# Antibody mutations against a phage tail assembly protein

The target is a phage tail assembly protein from Pasteurellaceae, possibly a single domain of it. Its site combines hydrophobic and acidic helical surfaces with neighboring loops.

Target: MSNQAVETLKNLRVYTTYQLKHPVDLADGTRLTEINLRRLKGKDLGDFEEKRLDSKHEYQMVKFFVNRLSNLTFEDIDELDGIDINGLTVLIVDLLLEGKPKASES

Starting antibody Fv: VH: QVQLVQSGAEVKKPGASVKVSCKASGYTFGFYYIHWVRQAPGQGLEWMGYIFVNIGYTKYNEKFRGKATMTSDTSASTAYMELSSLRSDDTAVYYCARLALLSMALEYWGQGTTVTVSS VL: DIVMTQSPSTLSASVGDRVTITCKASQDVGNKLAWYQQKPGKAPKLLISDASSLQSGVPSRFSGSGSGTEFTLTISSLQPDDFATYFCQQGRYSPSTFGQGTKLEIK

In silico complex, binder last:
Amino acid sequence: MSNQAVETLKNLRVYTTYQLKHPVDLADGTRLTEINLRRLKGKDLGDFEEKRLDSKHEYQMVKFFVNRLSNLTFEDIDELDGIDINGLTVLIVDLLLEGKPKASES
Amino acid sequence: QVQLVQSGAEVKKPGASVKVSCKASGYTFGFYYIHWVRQAPGQGLEWMGYIFVNIGYTKYNEKFRGKATMTSDTSASTAYMELSSLRSDDTAVYYCARLALLSMALEYWGQGTTVTVSS
Amino acid sequence: DIVMTQSPSTLSASVGDRVTITCKASQDVGNKLAWYQQKPGKAPKLLISDASSLQSGVPSRFSGSGSGTEFTLTISSLQPDDFATYFCQQGRYSPSTFGQGTKLEIK
Repeated sequence: MSNQAVETLKNLRVYTTYQLKHPVDLADGTRLTEINLRRLKGKDLGDFEEKRLDSKHEYQMVKFFVNRLSNLTFEDIDELDGIDINGLTVLIVDLLLEGKPKASES
Repeated sequence: QVQLVQSGAEVKKPGASVKVSCKASGYTFGFYYIHWVRQAPGQGLEWMGYIFVNIGYTKYNEKFRGKATMTSDTSASTAYMELSSLRSDDTAVYYCARLALLSMALEYWGQGTTVTVSS
Repeated sequence: DIVMTQSPSTLSASVGDRVTITCKASQDVGNKLAWYQQKPGKAPKLLISDASSLQSGVPSRFSGSGSGTEFTLTISSLQPDDFATYFCQQGRYSPSTFGQGTKLEIK
């Protein structure tokens, strides 16, 4: 088991689960039917800013966060169906827009 | 290269409905978060909500829930917004705009669709 | 909803002037603040994202600064093409909200 895989398992706390529309068979012989995502941490945002992606690299952004928040490798993410990449994108965008404004009045 | 082209101006009577289209072009692949923004005559900009065209996911400004219905045709890369039960205060220019995912800002704008509601 | 308040509402200035427009958010929006320019009969044009990031093709005389609740748009040397209405927008919280606009007029 790689150091990154061990670290991910130690820190993984499921915040939400994405159900695949199109399950995939992973190289290790397991069948992936769902992806568990943890909450964002400040380090994830800081590490993302260091990549300095431009506006033409939107898939790279999605792939970065899916890899960081789940137990999937970049290679696993590349095997996902396009419809599931789109579904994951919704979850990633919602996580980046975290929080509600303070209630101004009831 | 990225282009959003909206349907033409509409004149409607109170009580009618209108459906505005927004076609995206200049893409081969992308994440099409299309936002709708209205501007009443002489007024500022008001965010109405968005649709993620790729899968039809929507989020509304609650002020417009029930007034506006956002739909999409993924195969045509087109977003639609239907306004129901039109009143004179629905008269405005309605813009579609694409969110740039990396900046979370509205980078590309359609030309606007003027909807006029008059008796 | 987060209220975005711009000041001034109208600004008269001459070509060559340095101008500053401010935008105040009713709550902390971090750096999720965009600036737009709009000319009559035209769609808004994005100038600045993330409070200070200049969009490609926007002249370097435009700059943005601020974080949290107070933000500024600065034009270092006003050109004839810059007379327009300017809007800020917060994109951190739903619903996203715009400032009321600042009309920049020829003096």

Antibody residues carry H: or L: for the heavy or light chain, numbered sequentially along each; target residues have no prefix. All structures and binding outcomes here are computed, not measured.

## The heavy-chain loops and CDR-L3

Problem: How does H:Y33F, in CDR-H1, compare with the start?

Solution: It is predicted to bind worse. H:Tyr33 rests against Val93, while the mutant cannot be placed reliably. The hydroxyl seems to matter, though the contacts do not show why.

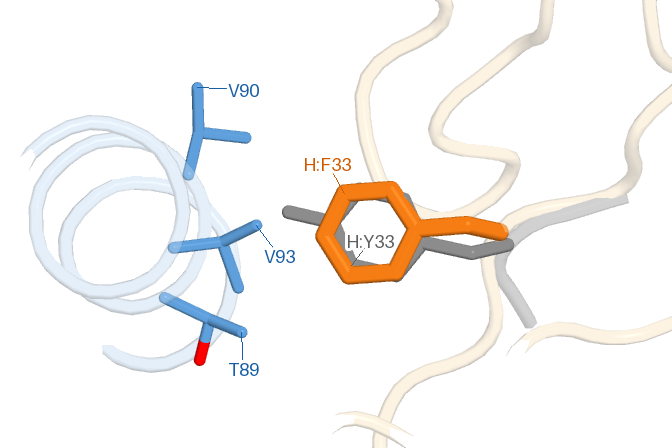
H:Y33F overlaid on the earlier pose, with the old side chain gray, the new one orange, and target Thr89, Val90 and Val93 blue. Only one of the repeated predictions is pictured each time, with dashes for its possible hydrogen bonds; some don't hold up in repeat predictions, and the text doesn't count them.

Problem: What does L:Y93F/L:S94Y do in CDR-L3?

Solution: Predicted binding is about the same. L:Phe93 trades Lys100 for Glu98, Pro101 and a backbone hydrogen bond with Leu97. Unlike the unengaged serine, L:Tyr94 touches Leu97 and hydrogen-bonds to Asp94 and the Gly99 backbone. Extra contacts bring no evident gain, and the start remains the running best.

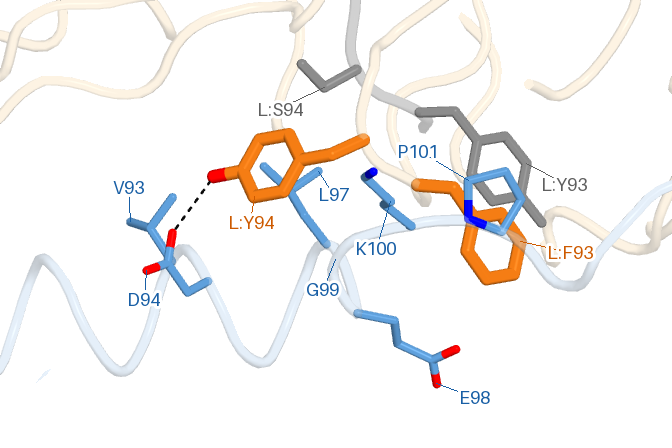
L:Y93F/L:S94Y beside target Asp94, Leu97, Glu98 and Lys100.

Problem: What follows from H:F52V in CDR-H2?

Solution: This mutant is predicted to bind far worse. H:Phe52 covers Asn86, Thr89 and Val90; with valine, no dependable pose emerges. A short branched side chain probably cannot span that helical patch.

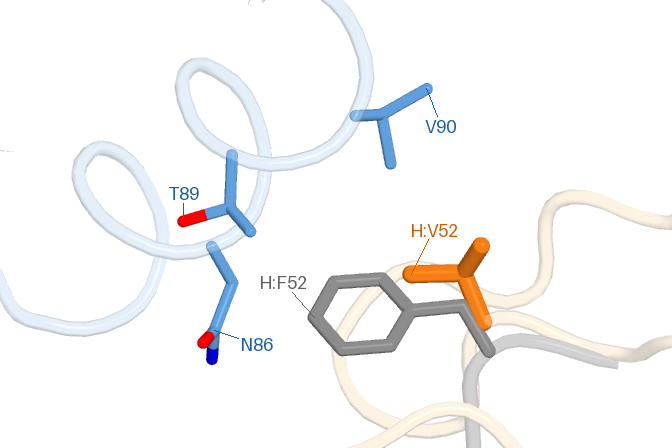
H:F52V on the earlier pose, with target Asn86, Thr89 and Val90.

Problem: How does H:F31R/H:I55Y, spanning CDR-H1 and CDR-H2, fare?

Solution: The pair is predicted to impair binding severely. H:Phe31 lies against Glu58, Tyr59, Val62, Ile85 and Thr89, and H:Ile55 against Asn86 and Val90. The mutant's placement is uncertain. Charge in a largely nonpolar patch, added bulk, or both could be responsible.

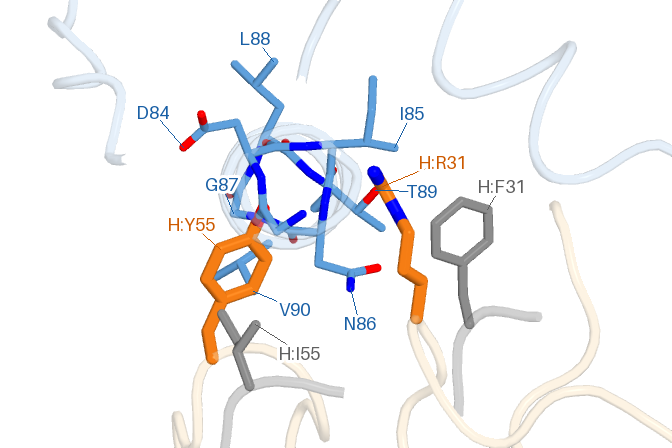
H:F31R/H:I55Y on the earlier pose, near target Ile85, Asn86, Thr89 and Val90.

Problem: What is the effect of H:L101F in CDR-H3?

Solution: Much worse binding is predicted. H:Leu101 fits against Glu58, Met61 and Val93, its backbone hydrogen-bonded to Glu58. Phenylalanine yields no trustworthy pose, perhaps because its rigid ring needs more room.

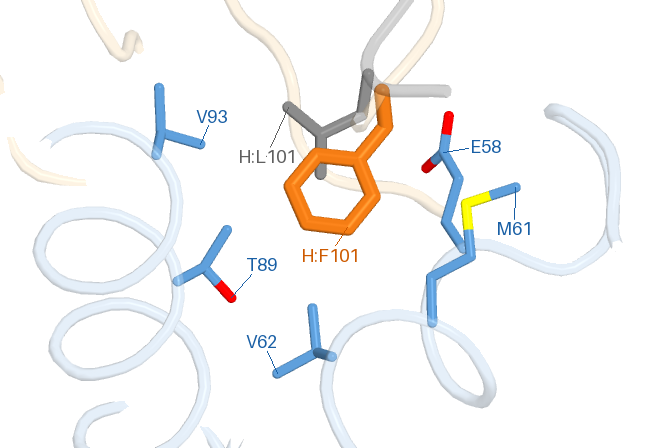
H:L101F among target Glu58, Met61, Val62 and Val93.

Problem: What happens with H:F52R?

Solution: It is predicted to bind far worse. The ring over Asn86, Thr89 and Val90 is gone, and the pose becomes uncertain. Flexible, charged arginine is probably a poor substitute for a flat nonpolar face.

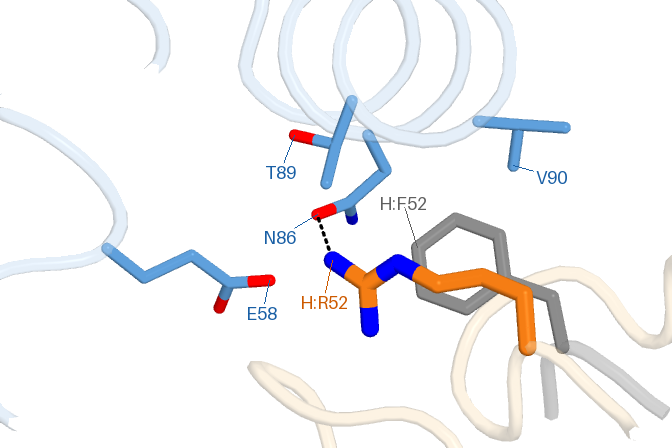
H:F52R with target Glu58, Asn86, Thr89 and Val90.

Problem: How does H:K59R, in CDR-H2, compare?

Solution: Predicted binding is essentially unchanged, so lysine stays. Both residues form a salt bridge with Asp94. Arginine also touches Lys102, where repulsion between like charges may offset the added contact.

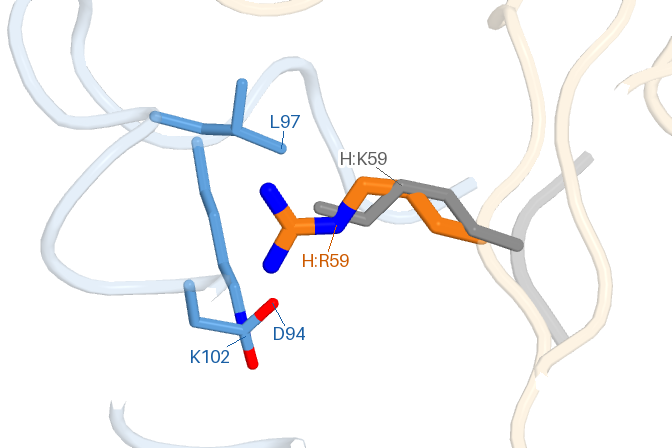
H:K59R near target Asp94, Leu97 and Lys102.

## Around the Val93 helix

Problem: What does H:L99W do in CDR-H3?

Solution: It is predicted to improve binding greatly and becomes the running best. Leucine only grazes Glu58, whereas H:Trp99 reaches Val93, plausibly covering hydrophobic surface with its broad ring. Elsewhere, H:Tyr57 settles against Asp94, H:Leu102 exchanges Asp54 for His57, and L:Arg92 gains a hydrogen bond to the Leu96 backbone.

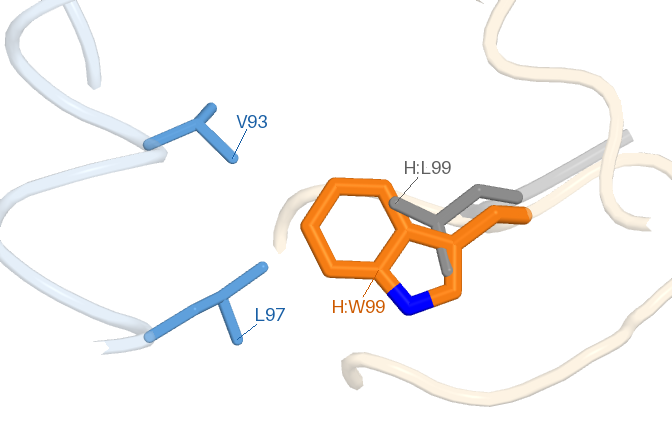
H:L99W beside target Val93 and Leu97.

Problem: With H:Trp99 in place, how does H:Y50N in CDR-H2 fare?

Solution: The mutant is predicted to bind much worse. H:Tyr50 merely brushes Val93, Asp94 and Leu97, and asparagine makes no lasting contact. Among other shifts, H:Phe31 loses Val62 and H:Tyr33 loses Thr89, suggesting that H:Tyr50 helps position other binding residues.

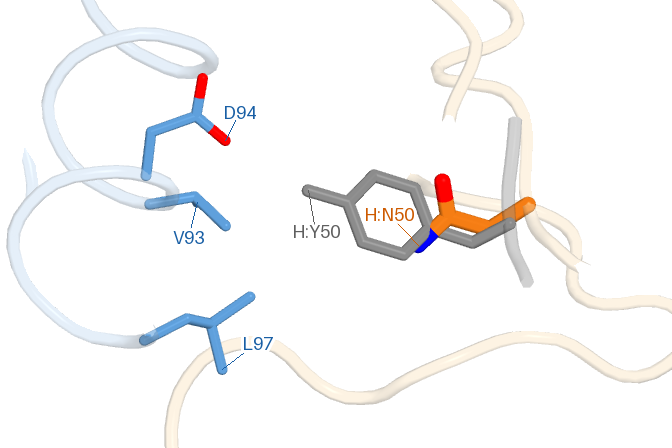
H:Y50N with target Val93, Asp94 and Leu97.

Problem: What follows from H:Y33L?

Solution: It is predicted to impair binding sharply. Tyrosine now contacts both Thr89 and Val93, while leucine leaves the pose unresolved. Since phenylalanine also falls short, both ring and hydroxyl may contribute.

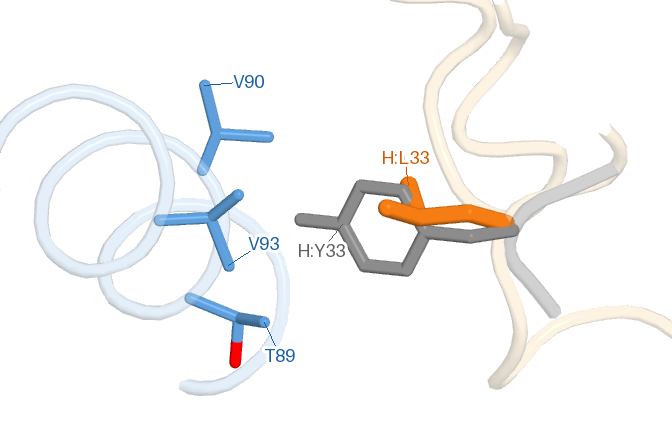
H:Y33L on the earlier pose, beside target Thr89, Val90 and Val93.

## CDR-H3 and CDR-H2

Problem: How does H:W99L/H:L102I compare with the running best?

Solution: Worse binding is predicted. H:Leu99 gives up Val93, and light-chain hydrogen bonds to Leu96 and Leu97 disappear. H:Ile102 keeps Ser55 and Met61 but trades Phe48, His57 and Glu58 for Leu53. Removing tryptophan probably costs something, given its earlier effect; isoleucine's own contribution is unclear.

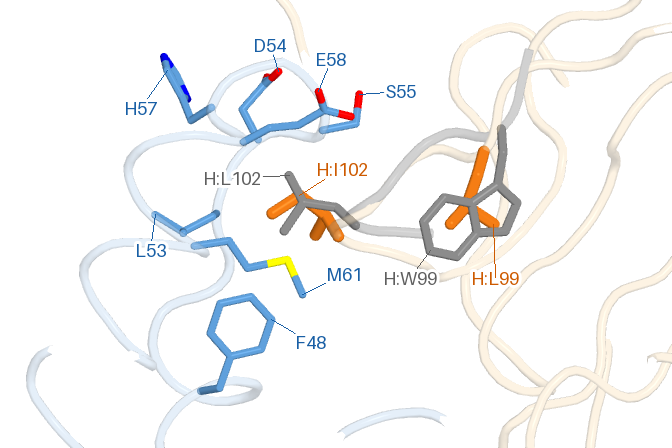
H:W99L/H:L102I with target Phe48, Leu53, Ser55 and Met61.

Problem: What is the effect of H:F52S/H:R98K?

Solution: Together they are predicted to bind far worse. The ring on Asn86, Thr89 and Val90 and the arginine salt-bridged to Glu58 are both replaced, and no reliable pose remains. Other H:Phe52 mutants make serine a suspect, but lysine is not tested alone.

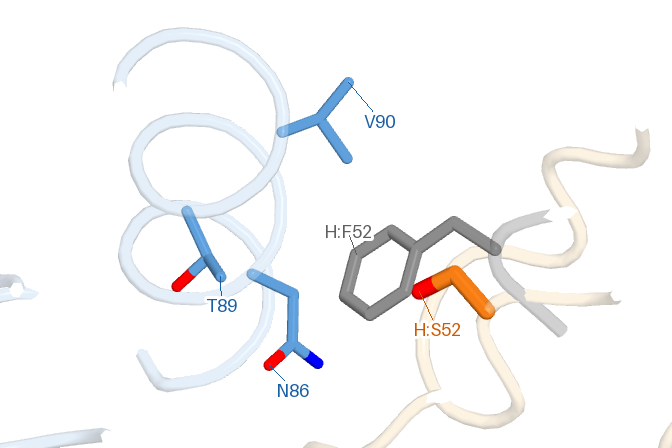
H:F52S facing target Asn86, Thr89 and Val90.

Problem: What does H:F52N do?

Solution: It is predicted to impair binding heavily, with no clear placement on the target. Small, polar asparagine presumably cannot reproduce the ring's packing across Asn86, Thr89 and Val90.

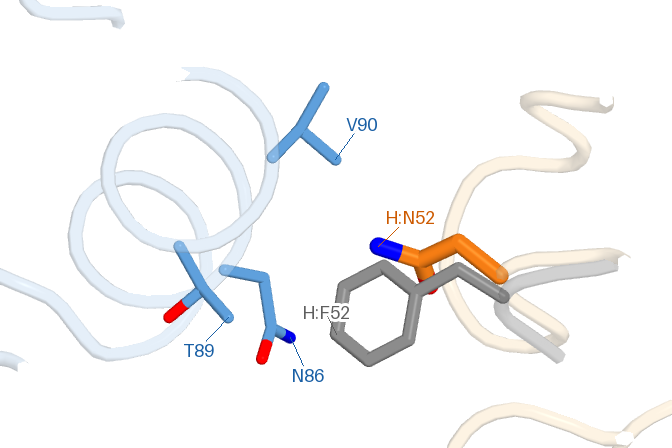
H:F52N on the earlier pose, near target Asn86, Thr89 and Val90.

Problem: How does H:A100N/H:L102V fare?

Solution: This mutant is predicted to bind far better and becomes the running best. Alanine scarcely reaches Glu58; H:Asn100 lies against it and hydrogen-bonds to the Ser55 backbone. H:Val102 keeps Ser55, Glu58 and Met61 while releasing Phe48 and His57. H:Leu101 gains Val62, although H:Lys59 and H:Arg98 lose their salt bridges. A polar anchor beside a smaller side chain may seat the loop better, but neither mutation can take sole credit.

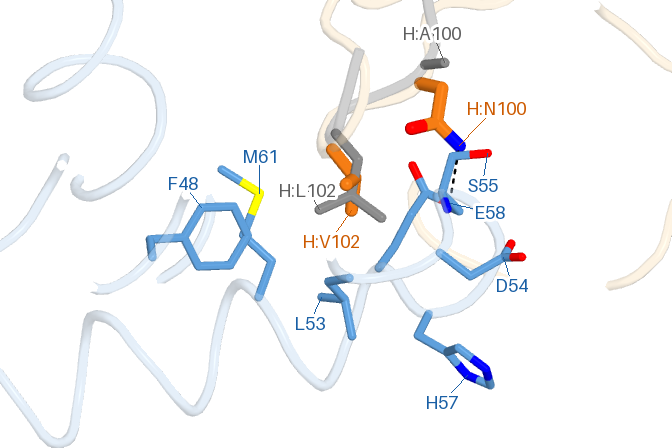
H:A100N/H:L102V among target Phe48, Ser55, Glu58 and Met61.

Problem: What happens with H:I55L/H:L101V?

Solution: Predicted binding holds roughly level, and the running best stands. H:Leu55 keeps Asn86 but loses Val90. H:Val101 loses Met61 and Val62 but retains its backbone hydrogen bond to Glu58. The H:Arg98 salt bridge returns, possibly compensating.

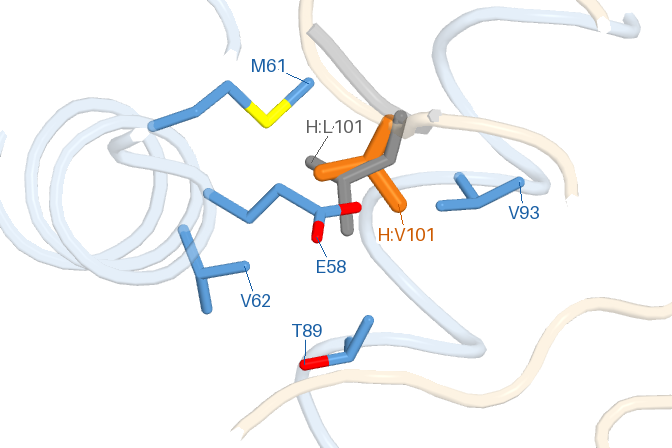
H:L101V near target Glu58, Met61 and Val62.

## CDR-H1 and the light-chain loops

Problem: What follows from H:Y32L/L:S94L?

Solution: The pair is predicted to improve binding and is carried forward. Neither H:Tyr32 nor H:Leu32 steadily touches the target, and L:Leu94 keeps serine's packing and backbone hydrogen bond with Leu97. H:Arg98 regains its salt bridge to Glu58. The benefit may be indirect, as contacts at the mutated positions do not explain it.

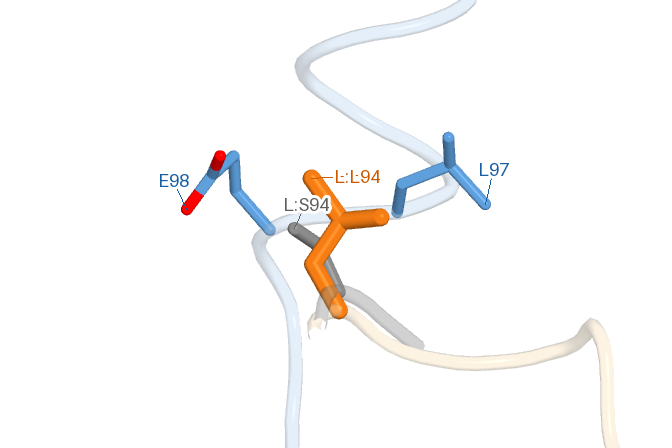
L:S94L beside target Leu97 and Glu98.

Problem: How does H:F31W/L:Q27W compare?

Solution: It is predicted to bind worse and is set aside. H:Trp31 keeps phenylalanine's partners and adds a hydrogen bond to Asn86. In CDR-L1, L:Trp27 reaches Lys100 and Pro101, where glutamine has no steady contact. However, H:Asn54 loses its hydrogen bond and packing with Asn86, which may outweigh these additions.

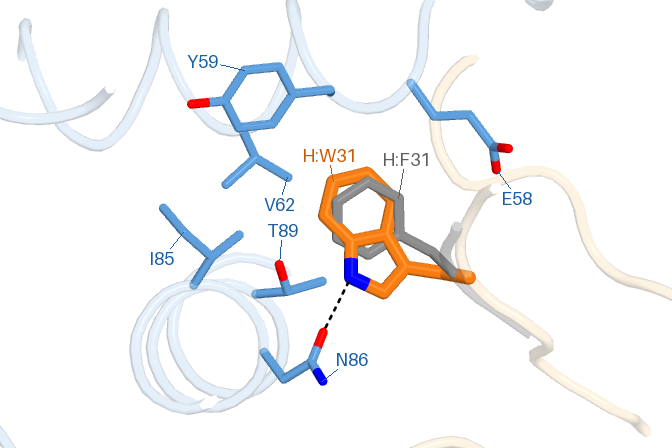
H:F31W with target Tyr59, Val62, Ile85 and Asn86.

## The whole interface

The overall best carries H:Y32L/H:L99W/H:A100N/H:L102V/L:S94L and is predicted to bind far better than the start, with a confidently modelled interface.

Final Fv: VH: QVQLVQSGAEVKKPGASVKVSCKASGYTFGFLYIHWVRQAPGQGLEWMGYIFVNIGYTKYNEKFRGKATMTSDTSASTAYMELSSLRSDDTAVYYCARWNLVSMALEYWGQGTTVTVSS VL: DIVMTQSPSTLSASVGDRVTITCKASQDVGNKLAWYQQKPGKAPKLLISDASSLQSGVPSRFSGSGSGTEFTLTISSLQPDDFATYFCQQGRYLPSTFGQGTKLEIK

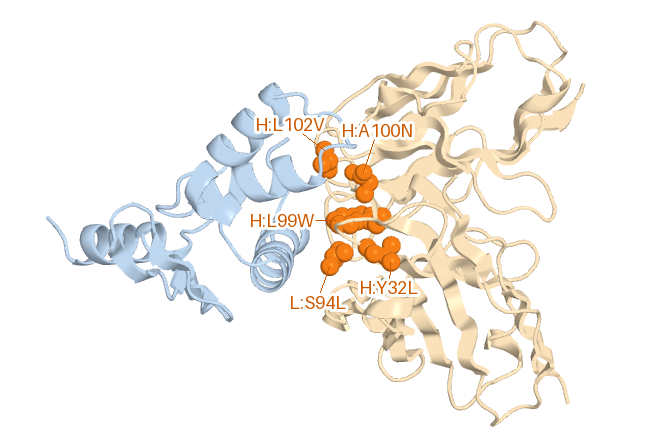
The final complex, with the target pale blue, the binder pale orange, and side chains that differ from the start as orange spheres.

The predictions favor aromatic cover for the target's helices: H:Phe31 at Tyr59, Val62 and Ile85, H:Tyr33 at Thr89 and Val93, H:Phe52 at Asn86 and Val90, and H:Trp99 at Val93 and Leu97, with H:Tyr50 apparently in support. Near Met61, they favor compact aliphatic side chains such as H:Leu101 and H:Val102.

Polar contacts complete the modelled interface: H:Asn54 with Asn86, H:Tyr57 with Asp94, H:Lys59 with Glu98, and H:Arg98 with Glu58. H:Asn100, L:Arg92 and L:Leu94 hydrogen-bond to the target's backbone.

The predictions argue against replacing H:Tyr33, H:Tyr50 or H:Phe52, or enlarging H:Leu101 to phenylalanine. Paired mutations also suggest caution with charge or extra bulk at H:Phe31. Added contacts alone do not ensure better predicted binding, particularly when they displace a neighbor's hydrogen bond.